Biochemist: The target is [ribosomal protein bS18]-alanine N-acetyltransferase from Fibrobacteraceae.

Target sequence: MLMSDFAMTIREMEEKDFAAVLEIQNATHFENWDEKALRNLWMKTYTFAFVAEAPDAQGEWKVAGYALFALAADEAELLAISTAPEFLRKGIASEIFAEGEEALADAGARNFYLEVREKNRAAIAFYQSLGFDKCGERREYYSDGENAVLMSRPL

Starting minibinder: QRERFKIFNKIVRQLNKFLSELIEEGEEGKAIEIMREELEAAKEAGYIDKDEAEYALKKFRRRLR

The two are predicted to dock like this:
């Protein structure tokens, strides 16, 4: 059941999507993959990657968001998820995550993990809205000495 | 690609089950070494690639922390 009336289509990421994914990443993240790095990650058999397509203000359908996941055994990892700024607050990230969760469950996932900077309260709140709970921490995990919060959720 | 994932994941699941008793007995270092050796053997046999072996070992170590 969709959480929004806003039109969107979610599908597996294809090579043709890389330019749009990189544009979204550049607009929303501080440290980004270049195209070679994105292709290398996307090609790995254990990576599950999705895009959302949605109409912009002119009615033109564009890549509005993306997510990348990894899975080994029963443990999935959220590697990246982002929404283009012009498509924020339309439920796109939530819907991509739901599609990814379904695909990962079908592939055998039983739990999700992620790591996030302790001070990144907006990201933590967003992950909590997706059903993640804090489950631990790693002291001085990041290169600048910031702690990581570990978050998990069952499927 | 998804058929290759199924082979990879079956191997990792089987190794996790095989090593679970060692983990329960506190033999974590031994379990990690065996996991590494078995993943290398699976790679040498062509069942998994280098990236899959590295990722599986990373996740196995993470489960023990």
């Amino acid at each position: 059941m969709l959480m929004s009336d806003f039109a969107m289509t979610i599908r597996e990421m294809e090579e043709k999507d890389f330019a749009a994914v990189l544009e979204i990443q550049n607009a929303t993240h501080f440290e980004n993959w270049d195209e070679k790095a994105l292709r290398n990650l996307w090609m790995k058999t254990y990576t599950f990657a999705f895009v959302a397509e949605a109409p912009d203000a002119q009615g033109e359908w564009k890549v509005a968001g993306y997510a990348l996941f990894a899975l080994a055994a029963d443990e999935a990892e959220l590697l990246a998820i982002s929404t283009a700024p012009e498509f924020l607050r339309k439920g796109i990230a939530s819907e991509i995550f739901a599609e990814g969760e379904e695909a990962l469950a079908d592939a055998g996932a039983r739990n999700f993990y992620l790591e996030v900077r302790e001070k990144n309260r907006a990201a933590i709140a967003f992950y909590q809205s997706l059903g993640f709970d804090k489950c631990g921490e790693r002291r001085e995990y990041y290169s600048d000495g910031e702690n990581a919060v570990l978050m998990s959720r069952p499927l | 690609q998804r058929e290759r994932f199924k082979i990879f994941n079956k191997i990792v699941r089987q190794l996790n089950k095989f090593l679970s008793e060692l983990i329960e007995e506190g033999e974590e270092g031994k379990a990690i070494e065996i996991m590494r050796e078995e993943l290398e053997a699976a790679k040498e046999a062509g069942y998994i690639d280098k990236d899959e072996a590295e990722y599986a070992l990373k996740k196995f170590r993470r489960r023990l922390r």

All structures and binding effects here are computed rather than measured.

How does the binder's E21P variant bind compared with its parent, the starting design?

Structural biologist: It is predicted to bind about as well, so the parent stays. Position 21 is in helix 1, where proline could strain the backbone, but neither residue makes lasting contact with the target.

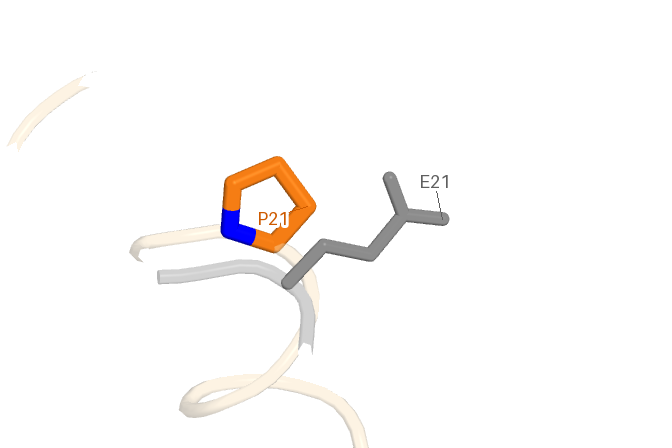
E21P, with the old side chain gray and the new one orange; target residues, blue in close-ups, are too distant to appear. Throughout, dashed lines are the polar contacts of just the one model drawn; the text counts only contacts that most of the models share.

Biochemist: Does F5A/R63H/R65E gain or lose affinity?

Structural biologist: It loses a great deal of predicted affinity and cannot be placed reliably. In the parent, F5 in helix 1 nestles against target T45, Y46, F48 and L71, R63 in helix 3 pairs with target D74, and terminal R65 lies near the like-charged target R138. Losing the ring or the salt bridge may outweigh any relief of repulsion.

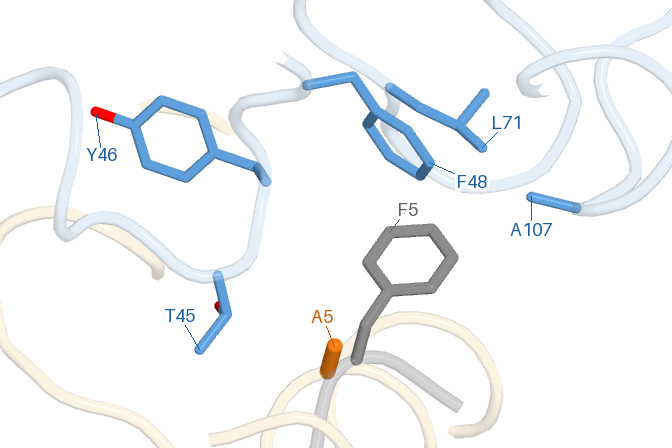
F5A beside target T45, Y46, F48 and L71.

Biochemist: What is the effect of F8V/Y55Q/R62F?

Structural biologist: Very unfavourable: predicted binding suffers, with no dependable complex. The parent's F8 and Y55 both rest on target A72, and Y55 also meets target Y46 and A70 and hydrogen-bonds to E77. Binder R62 pairs with target E115. Any of these losses could matter.

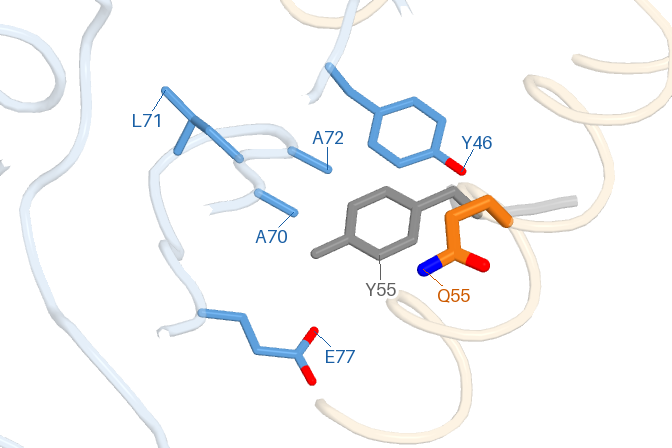
Y55Q overlaid on the parent's pose, near target Y46, A70, A72 and E77.

Biochemist: Does R2G/R4E/R13A bind more tightly than the parent?

Structural biologist: No; predicted binding is far weaker and the placement uncertain. These helix 1 arginines lie against target F48, T45 and A73 respectively, and R13 hydrogen-bonds to the backbone of target G108. Lost packing, altered charge or a helix loosened by glycine could contribute.

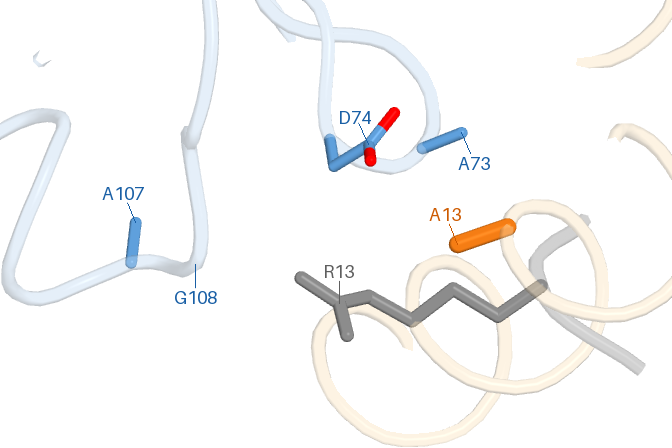
R13A beside target A73 and G108.

Biochemist: How does F8N/N9D/R65Q compare with the parent?

Structural biologist: It is predicted to bind much more weakly, with no clear binding mode. Asparagine probably cannot replace F8's ring against target A72. Binder N9 hydrogen-bonds to the backbone of target A73, and aspartate lacks its side-chain donor.

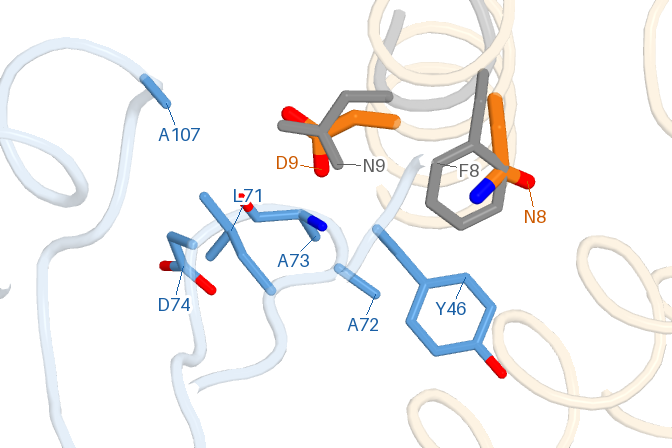
N9D and F8N overlaid on the parent's pose, near target A72 and A73.

Biochemist: Does F5D/R13M/R63P gain or lose affinity?

Structural biologist: Predicted affinity falls sharply, and no reliable arrangement emerges. Likely costs include a charge in F5's hydrophobic site and a helix-disrupting proline replacing the partner of target D74.

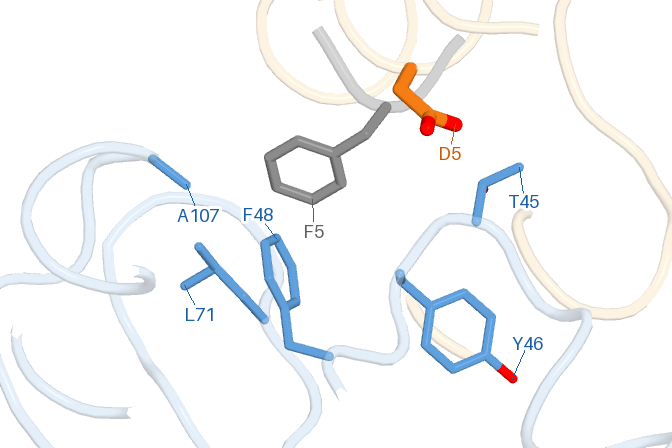
F5D overlaid on the parent's pose, near target Y46, F48 and L71.

Biochemist: Characterise the effect of Q1K/K10G/A42Y.

Structural biologist: Favourable: predicted binding improves, and this becomes the parent. At the binder's N-terminus, Q1 touches target T45 and hydrogen-bonds to the backbone of target K44. K1 keeps both and also bonds to the target backbone at W42 and T47. That may help, but K10G in helix 1 and A42Y in helix 2, though off the interface, could also be responsible.

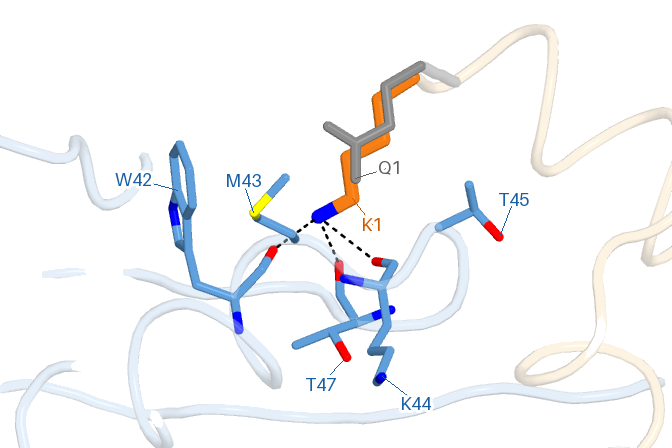
Q1K beside target W42, K44, T45 and T47.

Biochemist: Does R2Y/F8S/N9W bind more tightly than this parent?

Structural biologist: No; modelled binding is far weaker, without a trustworthy placement. The edits remove R2's salt bridge to target E12 and F8's ring, while tryptophan may be too bulky for N9's place against target A72 and A73.

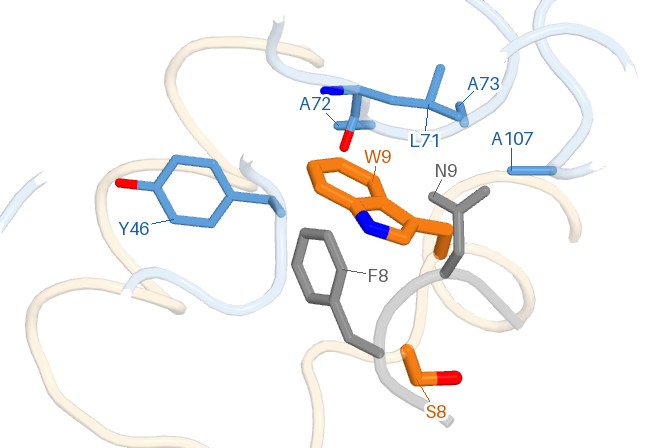
N9W and F8S overlaid on the parent's pose, near target A72 and A73.

Biochemist: Describe how F5V/N9L/Y55M binds.

Structural biologist: Much more weakly than the parent, by prediction, and its position is unresolved. Hydrophobicity alone seems insufficient: the replacements lack the aromatic rings and the groups that hydrogen-bond to target A73 and E77.

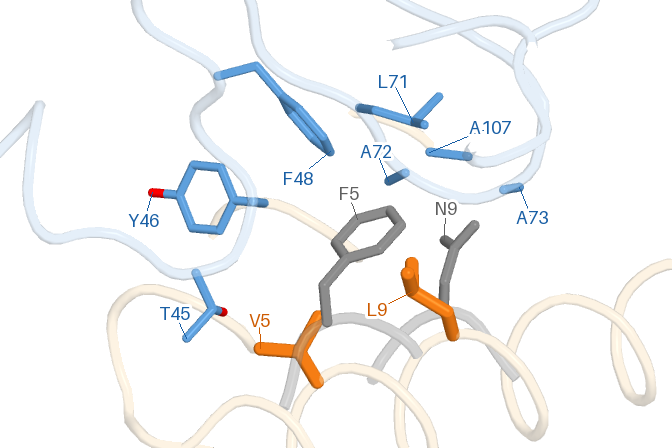
F5V and N9L overlaid on the parent's pose, near target Y46, F48, L71 and A73.

Biochemist: Does R13Q gain or lose affinity?

Structural biologist: Neither; predicted affinity is about the same, and the parent stays. Glutamine still leans on target A73 but loses arginine's hydrogen bonds to the target backbone at A73 and G108, suggesting they add little.

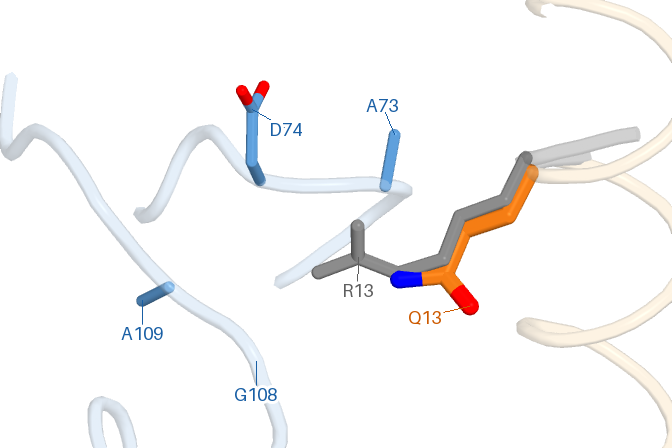
R13Q beside target A73 and G108.

Biochemist: What does K59V do to binding?

Structural biologist: Predicted binding improves, and the edit is carried forward. In helix 3, K59 sits against target A72 and E75 and forms a salt bridge with E77. Valine keeps the packing without the bridge. Perhaps a compact nonpolar group costs less to bury here than a charged one.

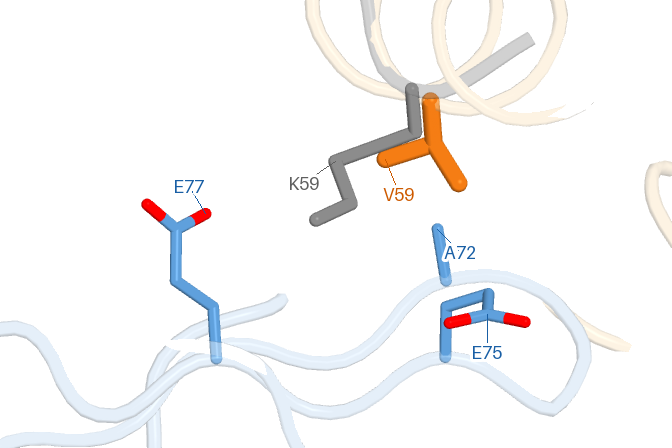
K59V beside target A72, E75 and E77.

Biochemist: Does D49T bind more tightly?

Structural biologist: No, predicted binding is essentially unchanged, so the edit is dropped. D49, in a binder loop, only grazes target T45, and threonine makes no persistent contact.

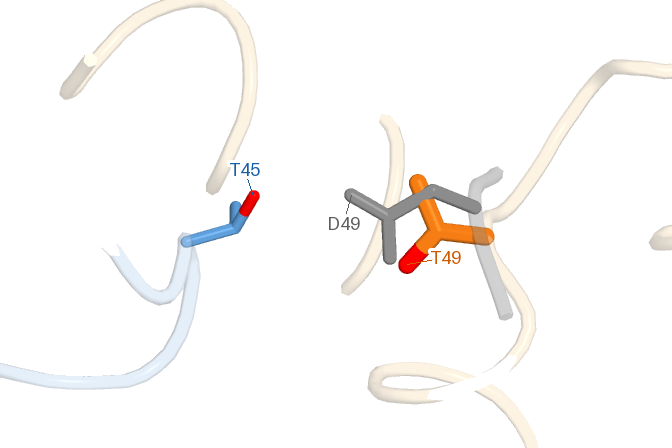
D49T beside target T45.

Biochemist: How does N9F/R13E/D51N compare with the parent?

Structural biologist: It is expected to bind far more weakly, with no convincing complex. The edits remove N9's hydrogen-bonding amide and the charge that pairs D51, in helix 3, with target K44. Glutamate at binder position 13 might also repel target D74.

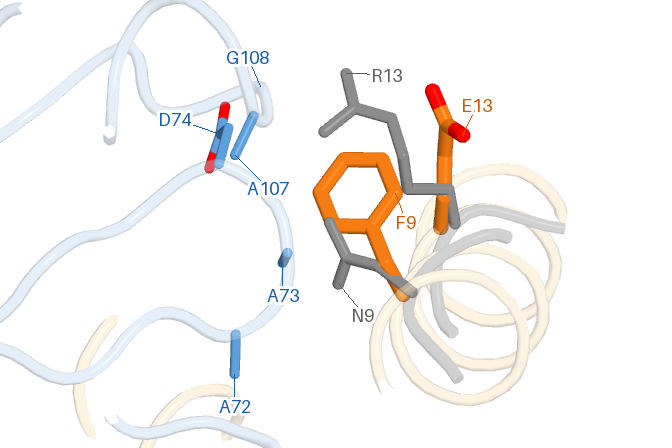
N9F and R13E beside target A72, A73 and D74.

Biochemist: Does F60Y gain or lose affinity?

Structural biologist: Neither, in the prediction, and the parent stays. This helix 3 position has no stable contact with the target, with or without the added hydroxyl.

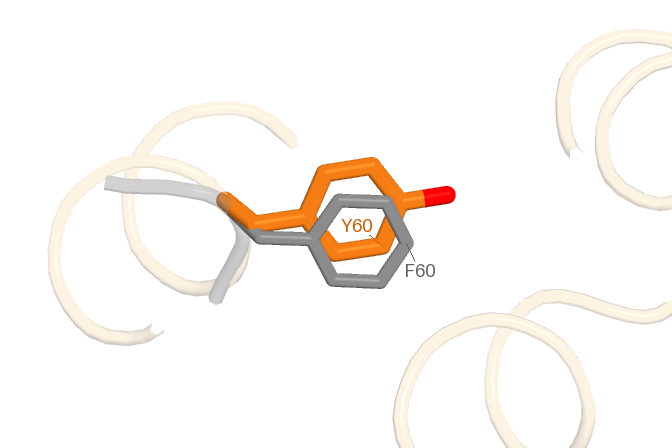
F60Y, with no target residue close enough to draw.

Biochemist: Characterise the effect of R4Q/R13Q/R36K.

Structural biologist: Neutral: predicted binding barely moves, and none is kept. Binder Q4 and Q13 still touch target T45 and A73 respectively, while position 36 in helix 2 is off the interface. R13's hydrogen bonds disappear, as does the packing of binder F5 and E52 against target T45, apparently at little cost.

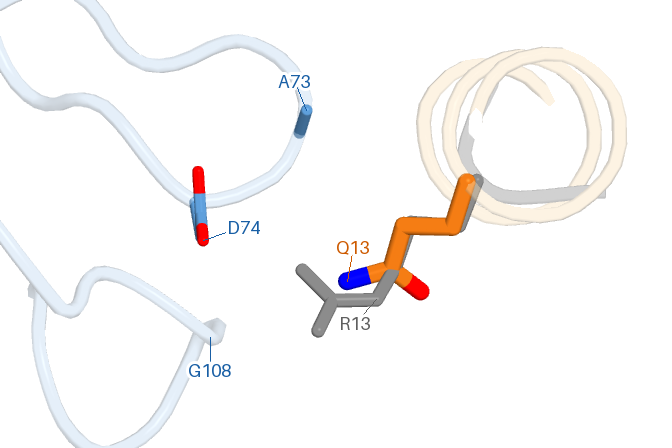
R13Q beside target A73, D74 and G108.

Biochemist: Does R2E/F8Q/D49L bind more tightly?

Structural biologist: No; predicted binding is far weaker. E2 loses R2's contacts with target E12 and F48. Where F8 presses against target Y46 and A72, Q8 only brushes T45 and Y46. L49 makes no lasting contact, and binder N9 and E52 lose their packing against target A72 and T45 respectively. The helix 1 edits seem the likelier causes.

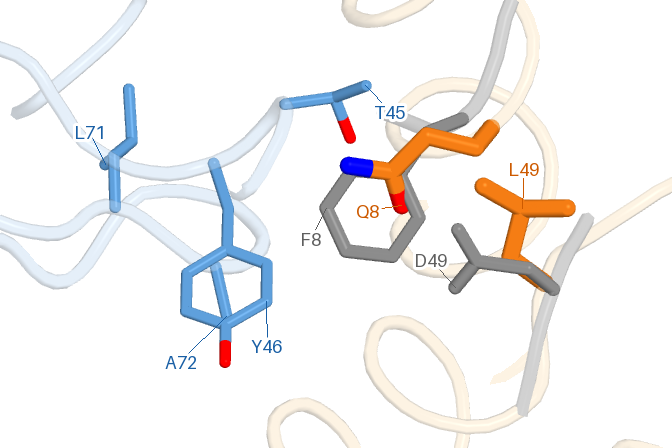
F8Q and D49L beside target T45, Y46 and A72.

Biochemist: Describe how K1Q binds.

Structural biologist: It is predicted to bind much as the parent does, so K1 stays. Glutamine keeps the backbone hydrogen bond to target K44 but loses the contacts with W42 and T45, and binder R65 now approaches target R138. This suggests that lysine alone does not explain the gain from Q1K/K10G/A42Y.

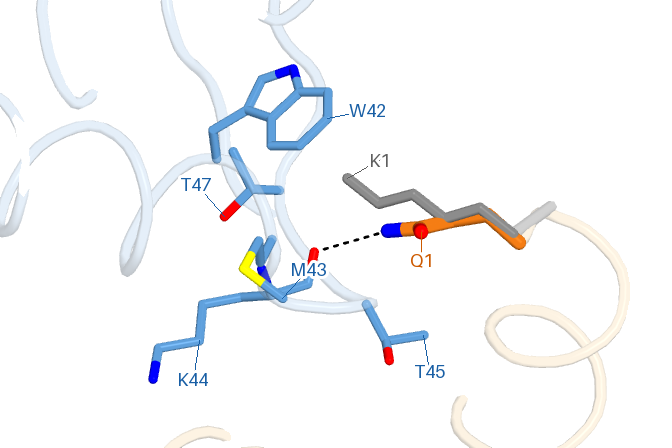
K1Q beside target W42, K44 and T45.

Biochemist: Does K30E/R63K/R65Q gain or lose affinity?

Structural biologist: It gains predicted affinity and becomes the parent. The contacts do not explain why. Like R63, K63 pairs with target D74 and lies against E75, while binder positions 30, in helix 2, and 65 make no regular contact before or after.

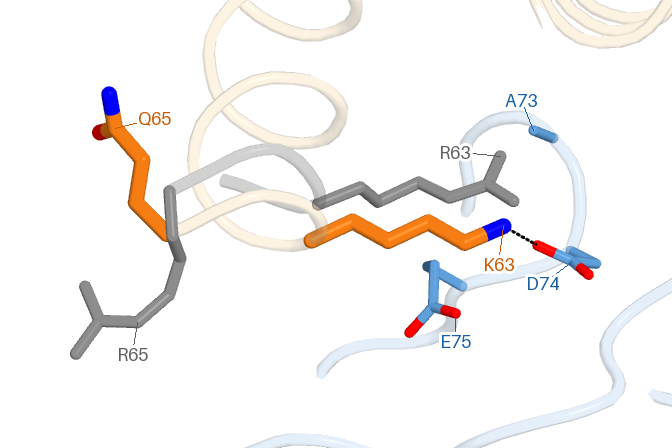
R63K and R65Q with target A73, D74 and E75.

Biochemist: What is the effect of R13S?

Structural biologist: Neutral: predicted binding is essentially unaltered, and the parent stays. R13 rests on target A73 and here hydrogen-bonds to the backbone of target A107. Serine only skims A73, while binder R4 gains contact with target T45. Again, R13 appears dispensable.

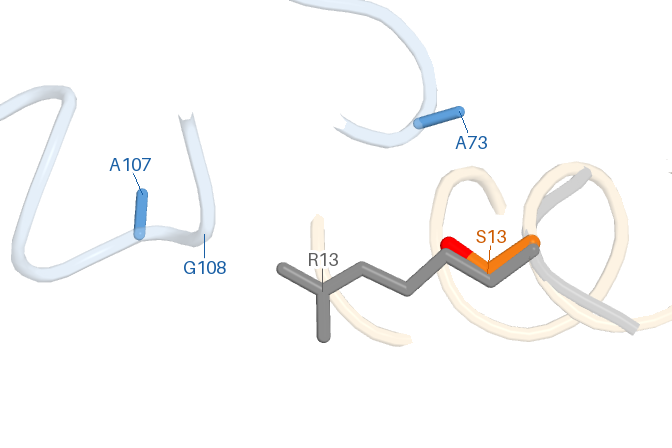
R13S beside target A73, A107 and G108.

Biochemist: Which design is best overall?

Structural biologist: The one carrying Q1K/K10G/K30E/A42Y/K59V/R63K/R65Q. It is predicted to bind far better than the start, with a confidently modelled interface.

Final sequence: KRERFKIFNGIVRQLNKFLSELIEEGEEGEAIEIMREELEAYKEAGYIDKDEAEYALKVFRRKLQ

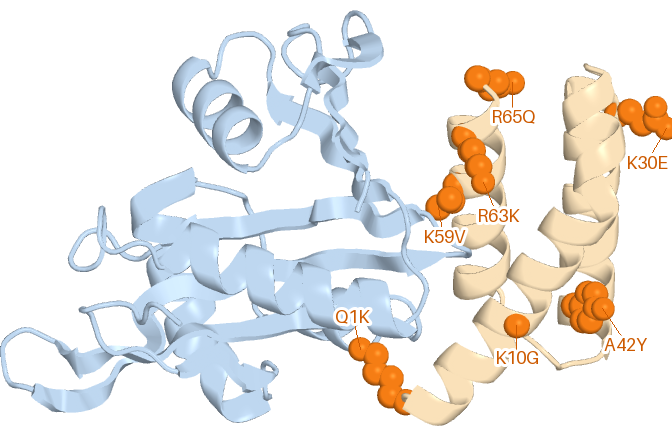
The final complex, with the target pale blue, the binder pale orange and side chains that differ from the start as orange spheres.

Biochemist: What does this target want from a binder?

Structural biologist: The predictions favour helices 1 and 3 covering the target's K44 to F48 and A70 to E77 stretches. At the centre are aromatic binder residues: F5 against target Y46, F48 and L71, and F8 and Y55 against target Y46 and A72. Y55 also hydrogen-bonds to target E77, and N9's small amide suits the backbone of target A73.

Around them, the favoured design pairs D51 with target K44, E52 with target T45, R62 with target E77 and K63 with target D74. Valine in place of lysine at binder position 59 is the only gain traced to a single edit. Position 1 accepts lysine or glutamine, and position 13 arginine, glutamine or serine.

The predictions argue against trading the central aromatics for smaller or polar residues, or making N9 acidic or bulky and hydrophobic. Every such variant fares far worse, although each carries other edits, so the individual costs remain inferred.